Mutating a nanobody against a bacterial GST N-terminal domain

The target is a GST N-terminal domain-containing protein from Pseudomonadota. The site spans a pair of strands, a loop and a short helical stretch near the start of the chain.

Target sequence: MKLIGMLDSPYVRRVAISLKSLGLPFEHHSLSVFSTFEQFKAINPVVKAPTLVCEGGEVLMDSSLIIDYLETLAGPQRSLMPTALPQRLRELRLVGLALAACEKSVQIVYERNLRPAEKQHGPWLERVGGQLQAAYGELEQELQKQPLPRMAPWARPASAWRWPGVSAR

Starting nanobody: QVQLQESGGGLVQAGGSLRLSCKASGINFSFAIFTWYRQAPGKERELVALIFSDGFTKTVDSVKGRFTISRDNVQNTVYLEMNNLKPEDTAVYYCNAYDEGIDIQYWGQGTQVTVSS

This is the structural model for those sequences.
Amino acid sequence: MKLIGMLDSPYVRRVAISLKSLGLPFEHHSLSVFSTFEQFKAINPVVKAPTLVCEGGEVLMDSSLIIDYLETLAGPQRSLMPTALPQRLRELRLVGLALAACEKSVQIVYERNLRPAEKQHGPWLERVGGQLQAAYGELEQELQKQPLPRMAPWARPASAWRWPGVSAR
Amino acid sequence: QVQLQESGGGLVQAGGSLRLSCKASGINFSFAIFTWYRQAPGKERELVALIFSDGFTKTVDSVKGRFTISRDNVQNTVYLEMNNLKPEDTAVYYCNAYDEGIDIQYWGQGTQVTVSS
Repeated sequence: MKLIGMLDSPYVRRVAISLKSLGLPFEHHSLSVFSTFEQFKAINPVVKAPTLVCEGGEVLMDSSLIIDYLETLAGPQRSLMPTALPQRLRELRLVGLALAACEKSVQIVYERNLRPAEKQHGPWLERVGGQLQAAYGELEQELQKQPLPRMAPWARPASAWRWPGVSAR
Repeated sequence: QVQLQESGGGLVQAGGSLRLSCKASGINFSFAIFTWYRQAPGKERELVALIFSDGFTKTVDSVKGRFTISRDNVQNTVYLEMNNLKPEDTAVYYCNAYDEGIDIQYWGQGTQVTVSS
């Protein structure tokens, strides 16, 4: 299997950690959806990181869909997700909050770095910034109620994920 | 410091064959992704084929089955074997090397391929 995308993306790192934790052999190629757009497009025309090229040549995208495939491939005995419904529900909620924080961080980076300064939409940046802070706030509240299990290999570093170029300021 | 030198271009009749070479220096060849691009007069530069450091290749549909990209990690050279050439393959062909470690691309100066009808 080949993992395509830069590891500075939390979505690419999330898949890489899952591959390693599940003990699945893979090769990684650090193509950028920006600087190597044409090379990435030759692999996946949608140009979305992460991309997984499967052994049969099938192309998967979206980090959550890729991880669902990898969990199935590794089998239930290797699964990194809890099987009990309450624990699974909490894990899914935490993952959702972390992914929302990543998504809003990416939107801020795109607006600031890919749009001319005079065309950047201030009220939109303010809305997205508020959504990002809400996601961090909800994560903090959940961790105060019940900390993550320490040293759990299935605990993804979702709470530590940040997109490069988006500071905590 | 990174240098890519293309060679093997020239004039060929339709249906003929050419082999382009790209000799790379100053780059960690074993970790670089190589791509051949071409640019016909008045057209945008387009990707033709790429090869990963592990030998995985992709070739665009317009040249699939006619062009083959390969690499020699001992000679630090990437090849483009072009068979059954057509007049629409006439272009300047560029070698591109991507250093995955620092997210930088390097370009050769190009080699002319001219296919006469």

All the structures here are computer models, and the binding outcomes are predictions drawn from them, not measurements. Residues are numbered sequentially along each chain, without an antibody numbering scheme.

At the outset, the nanobody's CDR2 lies against the target's strands around Lys2 and His29, and CDR3 follows the loop from Ser30 to Thr36. Framework residues Tyr37 and Leu47 meet the target's helix at Glu38 and Gln39. Each step mutates the best design so far, the parent, and is compared with it. Mutations are always in the binder.

The first step is F56A+Y98D. Phe56 in CDR2 rests on the target's Lys2, while Tyr98 in CDR3 lies against Leu31 and Thr36 and hydrogen-bonds to the Ser30 backbone. The pair is predicted to be strongly deleterious, and the model cannot place the nanobody reliably. Losing both rings probably removes too much packing surface, though their shares cannot be separated.

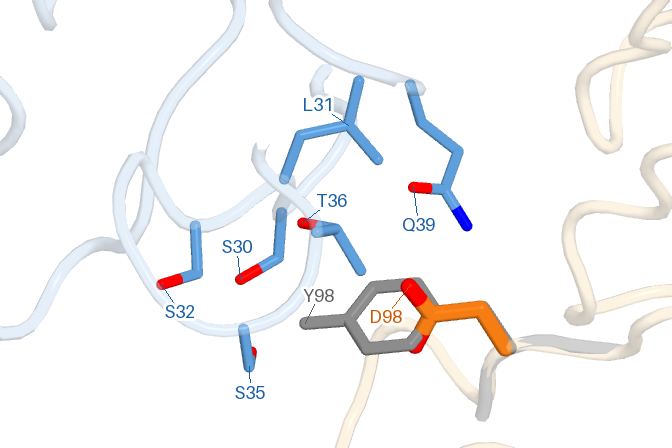
Y98D overlaid on the parent's pose near target Ser30, Leu31 and Thr36, with the old side chain gray, the new one orange and target residues blue. The close-ups each come from a single predicted structure, whose polar contacts are dashed; the text follows the consensus of the predictions, so the two can differ.

Next comes T57I+Y98H. Thr57 in CDR2 has no consistent contact with the target, and Tyr98 lies along the loop as before. Computed binding goes down. Ile57 makes no steady contact either, and His98 keeps only Thr36, giving up Leu31 and the Ser30 hydrogen bond. The smaller, more polar ring is the likelier cause.

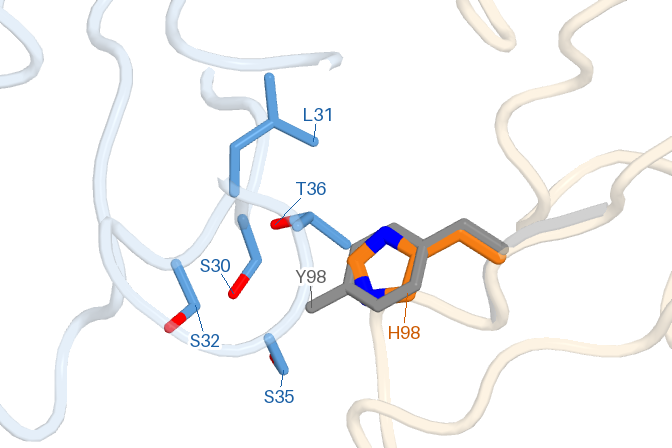
Y98H beside target Ser30, Leu31 and Thr36.

A32K+F52L+F56Y+Q105N touches all three CDRs. Ala32 has no regular partner, Phe52 spreads across the target's Lys2, Ile4, His29, Leu31 and Ile43, and Phe56 sits on Lys2. Gln105 contacts Thr36 and hydrogen-bonds to Gln39 and the Ser35 backbone. The set is predicted to be neutral, so the parent stays. Lys32 finds no partner, Leu52 retains His29 and Ile43, Tyr56 stays on Lys2, and Asn105 preserves the hydrogen bonds. Enough of the original chemistry apparently survives.

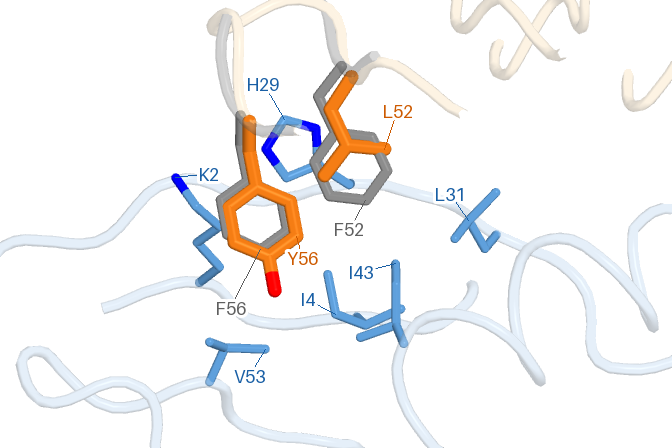
F52L and F56Y among target Lys2, Ile4, His29, Leu31 and Ile43.

In D54S+Y98S, serine replaces both the loop-facing Tyr98 and CDR2's Asp54. That aspartate forms a salt bridge with the target's Lys2 and a hydrogen bond with His29, but also lies against the like-charged Glu27. The calculation strongly disfavors the variant and yields no trustworthy pose. Serine can supply neither the charge nor the broad ring, and either loss could matter.

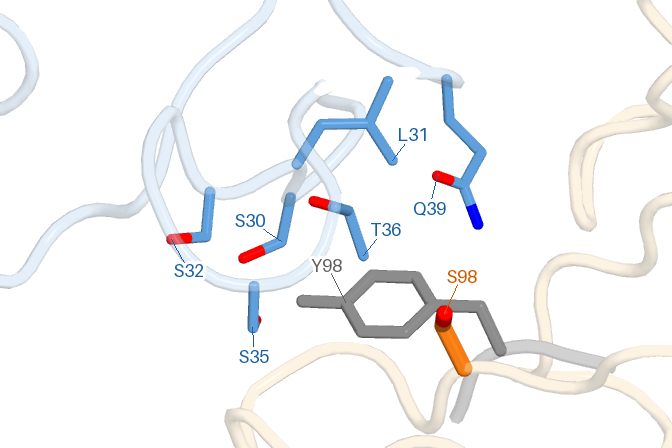
Y98S near target Ser30, Leu31 and Thr36.

F56E+E100F exchanges an aromatic for an acid and an acid for an aromatic. Phe56 covers the target's Lys2, and Glu100 in CDR3 touches His29 and hydrogen-bonds to the Ser30 backbone. The modelled interface deteriorates. The nanobody adopts a different pose, with Glu56 against Met6 and Phe100 against Arg13 and Ile17, which suggests that the new pair fits the original site poorly.

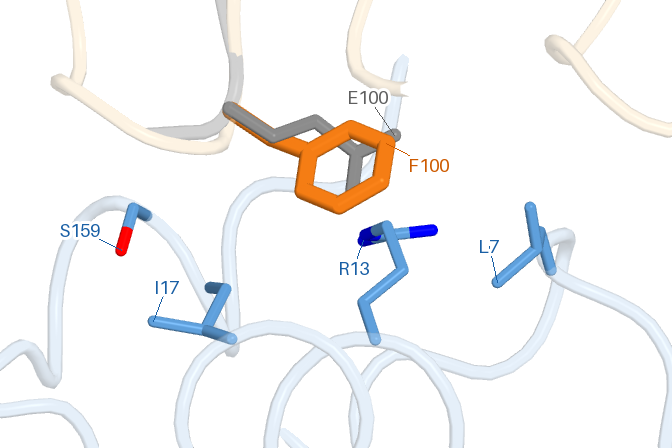
E100F near target Arg13 and Ile17, with the parent binder overlaid on the new pose.

The following step is I33V+F52G+S53K+K58R. Ile33 in CDR1 contacts the target's Leu31. In CDR2, Phe52 bridges the strands and Ile43, Ser53 grazes His29, and Lys58 leans on Ile43. Computed binding drops sharply, with no dependable placement of the binder. The cavity left by glycine is an obvious suspect, although the other mutations may contribute.

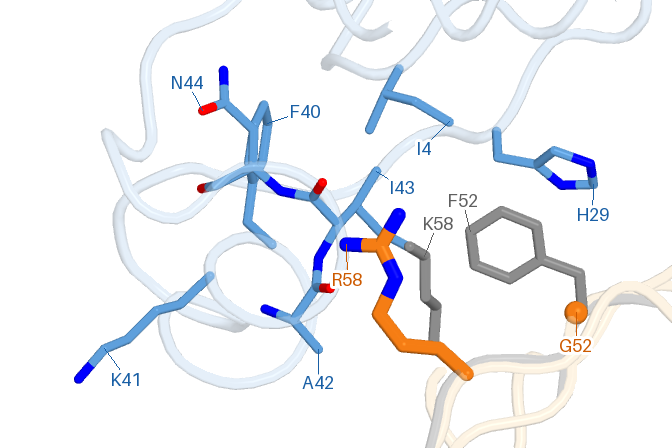
F52G and K58R overlaid on the parent's pose near target Ile4, His29, Ala42 and Ile43.

K58V+Y98W alters the lysine on the target's Ile43 and the tyrosine on Ser30, Leu31 and Thr36. This is predicted to be beneficial, and the variant becomes the parent. Val58 meets Ala42 as well as Ile43, while Trp98 lies against Ser30, Leu31 and Thr36 without the old hydrogen bond. Elsewhere, the binder's Thr35 gains a hydrogen bond to Gln39 and Phe56 reaches His29, whereas Ile33 eases off Leu31 and Phe52 leaves Lys2 and Ile4. Valine plausibly suits the nonpolar helix face, and the indole offers the loop more surface, but the credit cannot be divided.

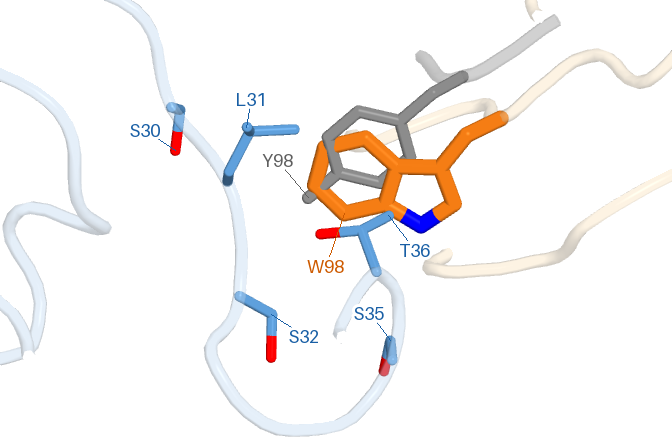
Y98W beside target Ser30, Leu31 and Thr36.

W98H then changes only the indole lying on Ser30, Leu31 and Thr36. It is predicted to destabilize the complex. Histidine again holds just Thr36, and the binder loses the Thr35 hydrogen bond, the Phe56 contact with His29 and the Val58 contact with Ile43. Some starting contacts return, including the Asp54 salt bridge, without making up the difference. A large ring here seems to help seat the rest of the interface.

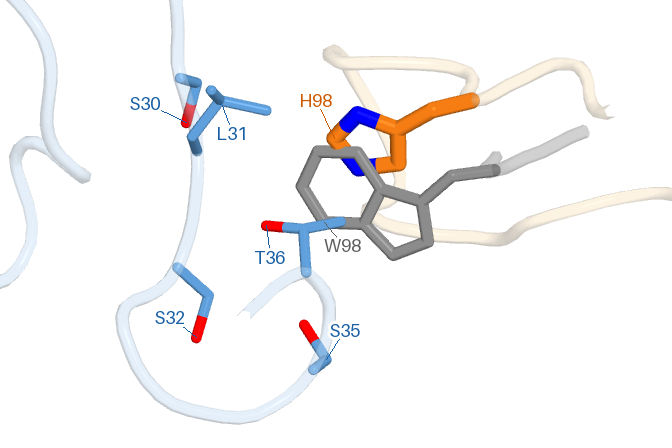
W98H beside target Ser30, Leu31 and Thr36.

L50F concerns a CDR2 leucine whose packing partner is the target's Gln39. The modelled interface improves, and Phe50 is carried forward. Its ring keeps Gln39 and extends to Leu31 and Ile43, probably filling a hydrophobic space between loop and helix that leucine cannot span. The binder's Trp98 now also reaches Ser32 and Ser35, and Glu100 reaches Met6. In exchange, Tyr37 loses Glu38, and Leu47 and Val58 lose Ala42.

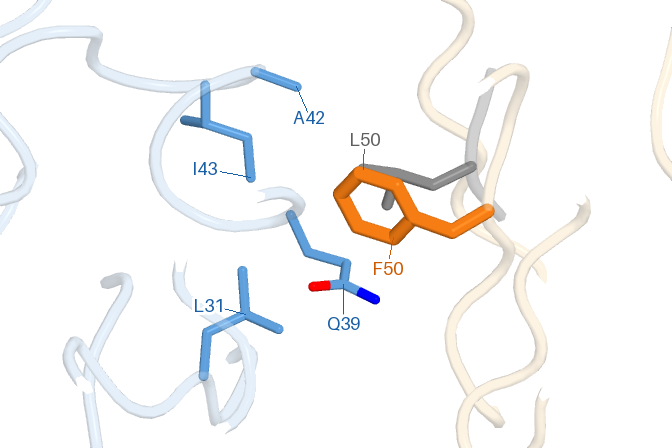
L50F among target Leu31, Gln39, Ala42 and Ile43.

D54E+F56Y returns to the strands, where Asp54 hydrogen-bonds to the target's His29 close to Glu27, and Phe56 lies over Lys2 and His29. Computed binding is essentially unchanged, and neither mutation is kept. Glu54 rests against His29, and Tyr56 has the same partners as phenylalanine, so the added hydroxyl appears to bring little.

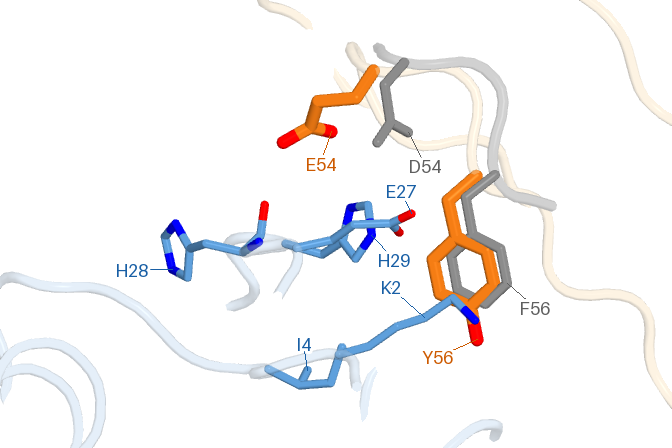
F56Y and D54E near target Lys2, Glu27 and His29.

D54E is now tried alone, lengthening the acid between the target's Glu27 and His29. The calculation shows no real preference, and the parent stands. Glu54 both hydrogen-bonds to His29 and packs against it, and is no longer close to Glu27. Any relief of charge repulsion seems too small to register.

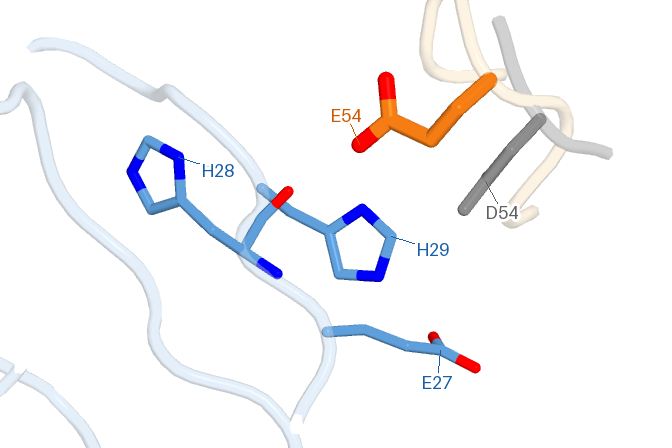
D54E near target Glu27, His28 and His29.

I33V shortens a CDR1 side chain that by now only brushes the target's Ser30 and Leu31. The mutation is predicted to be neutral and is not retained. Valine still grazes Ser30, and the missing methyl group presumably had little to do.

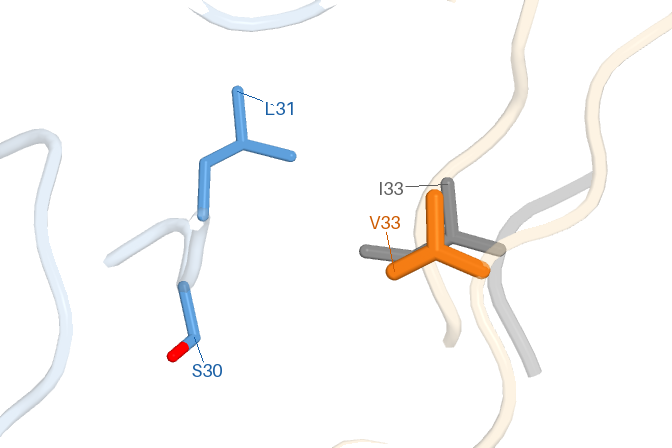
I33V beside target Ser30 and Leu31.

The next combination is F50L+F56Y+W98Y+G101R. Phe50 spans the target's Leu31, Gln39 and Ile43, Phe56 covers Lys2 and His29, and Trp98 lies on Met6, Leu31, Ser32, Ser35 and Thr36. Gly101 in CDR3 has no steady partner. The calculation disfavors this variant. Leu50 retreats to Gln39, Tyr56 holds only Lys2, and Arg101 finds nothing lasting. Tyr98 regains the Ser30 hydrogen bond but covers just Leu31 and Thr36. The reduced packing at positions 50 and 98 is the likely cost, in keeping with the earlier steps.

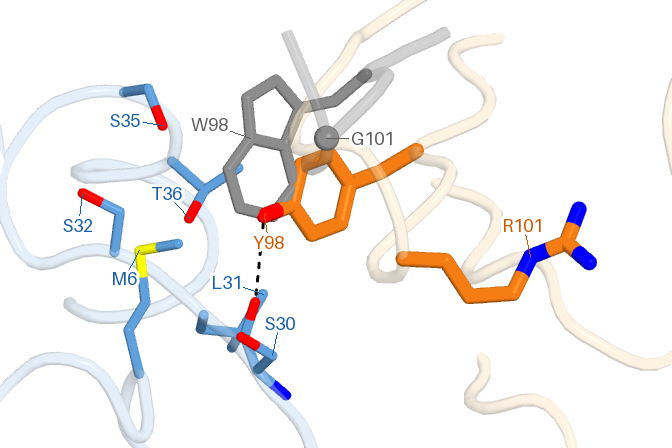
W98Y and G101R, with target Met6, Ser30, Leu31, Ser32, Ser35 and Thr36.

T35S+F52Y+F56I+E100D follows. Thr35 in CDR1 hydrogen-bonds to the target's Gln39, Phe52 contacts His29, Leu31 and Ile43, and Phe56 contacts Lys2 and His29. Glu100 touches Met6 and hydrogen-bonds to Ser30. Computed binding falls. Ser35 and Asp100 in the binder keep their hydrogen bonds, but Asp100 loses Met6, Ile56 loses Lys2, and Tyr52, Phe50 and Val58 all lose Ile43. Thinner packing, especially around Ile43, may explain the result, though no single mutation can be blamed.

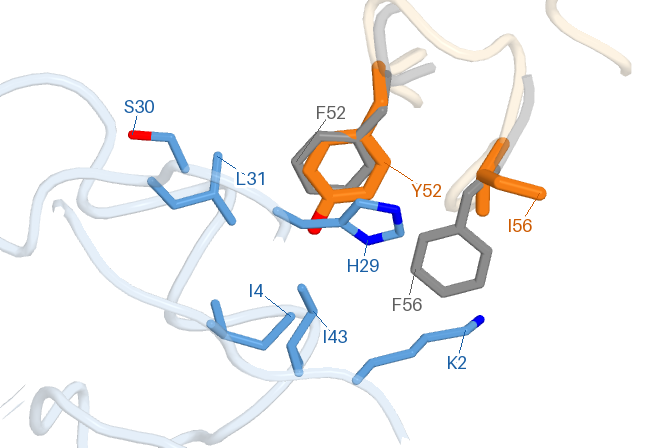
F52Y and F56I near target Lys2, His29, Leu31 and Ile43.

I33V+S53P+D54E+F56Y combines three familiar mutations with a proline in CDR2. Ile33 skims the target's Ser30 and Leu31, Ser53 has no steady contact, Asp54 hydrogen-bonds to His29, and Phe56 lies on Lys2 and His29. Together they are predicted to stabilize the complex, and all four pass into the new parent. The contacts do not explain the gain: Val33, Glu54 and Tyr56 behave much as they did in neutral steps, and Pro53 has no consistent partner. Proline might stiffen CDR2 in a useful shape, but it is never tested alone.

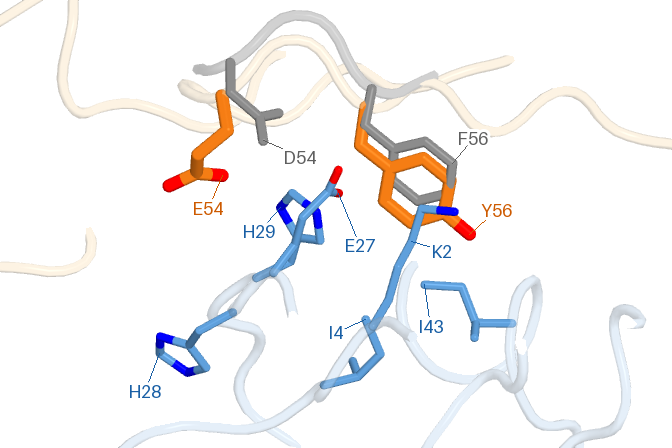
F56Y and D54E near target Lys2, Glu27 and His29.

With V33E+F52I, the affected residues are the valine grazing the target's Ser30 and the phenylalanine on His29, Leu31 and Ile43. The pair is predicted to be severely deleterious, leaving no credible pose. A carboxylate near Leu31 may be costly to bury, and beta-branched isoleucine may fit badly. Since leucine was tolerated at 52 in an earlier combination, loss of the ring alone is an incomplete explanation.

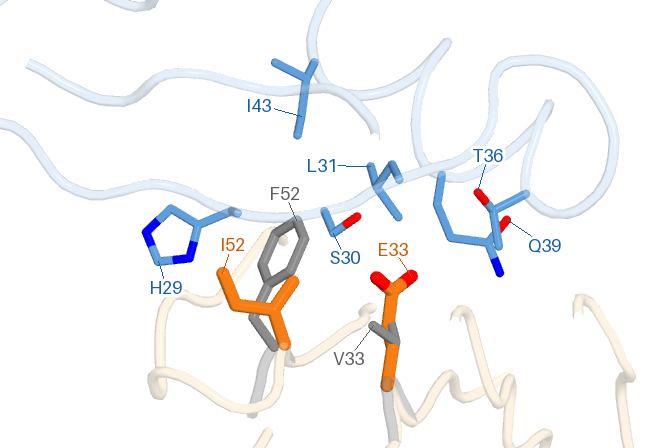
F52I and V33E overlaid on the parent's pose near target His29, Ser30, Leu31 and Ile43.

F50W+Y56R changes Phe50, now nestled among the target's Leu31, Gln39, Ala42 and Ile43, and Tyr56, which covers Lys2 and His29. Computed binding goes down steeply, and the binder's position becomes uncertain. Tryptophan may overfill the space that phenylalanine fits, and arginine would put a positive charge beside Lys2. Either or both could be responsible.

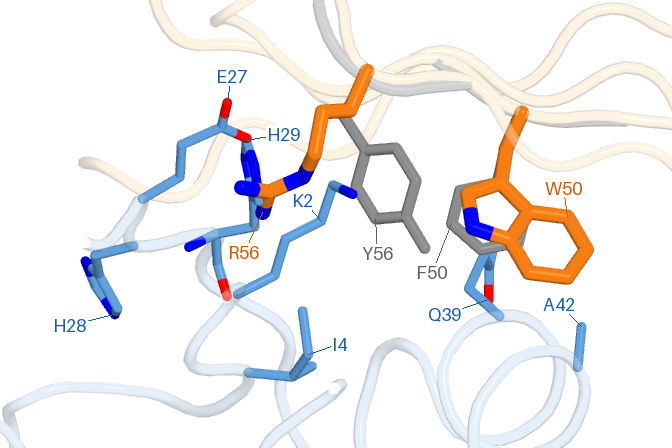
F50W and Y56R overlaid on the parent's pose near target Lys2, His29, Gln39 and Ala42.

The best design overall therefore carries I33V+L50F+S53P+D54E+F56Y+K58V+Y98W. Its interface is modelled with confidence, and its predicted binding is far better than that of the starting nanobody.

Final sequence: QVQLQESGGGLVQAGGSLRLSCKASGINFSFAVFTWYRQAPGKERELVAFIFPEGYTVTVDSVKGRFTISRDNVQNTVYLEMNNLKPEDTAVYYCNAWDEGIDIQYWGQGTQVTVSS

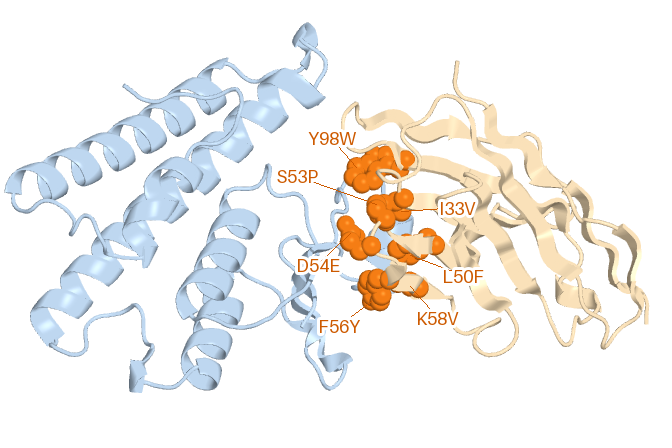
The whole final complex, with the target pale blue, the binder pale orange and the side chains that differ from the start as orange spheres.

For this target, the predictions favor close packing around its Leu31 and Ile43. The clearest preferences in the binder are phenylalanine at 50, between loop and helix, and tryptophan at 98, along the loop. Phe52 and Val58 complete the cover over Ile43, and phenylalanine or tyrosine at 56 suits Lys2 and His29. Around this core, the favored design has either acid at 54 bonding to His29, Glu100 bonding to Ser30, Thr35 and Tyr37 bonding to the target's Gln39, and Asp103 and Gln105 bonding to its Ser35. Proline at 53 belongs to the best combination, though its own contribution is unproven.

The calculations argue against small or polar replacements at 98 and against going back to leucine at 50. With less certainty, because these changes came in combinations, they also argue against tryptophan at 50, glycine or isoleucine at 52, and charged residues at 33 or 56.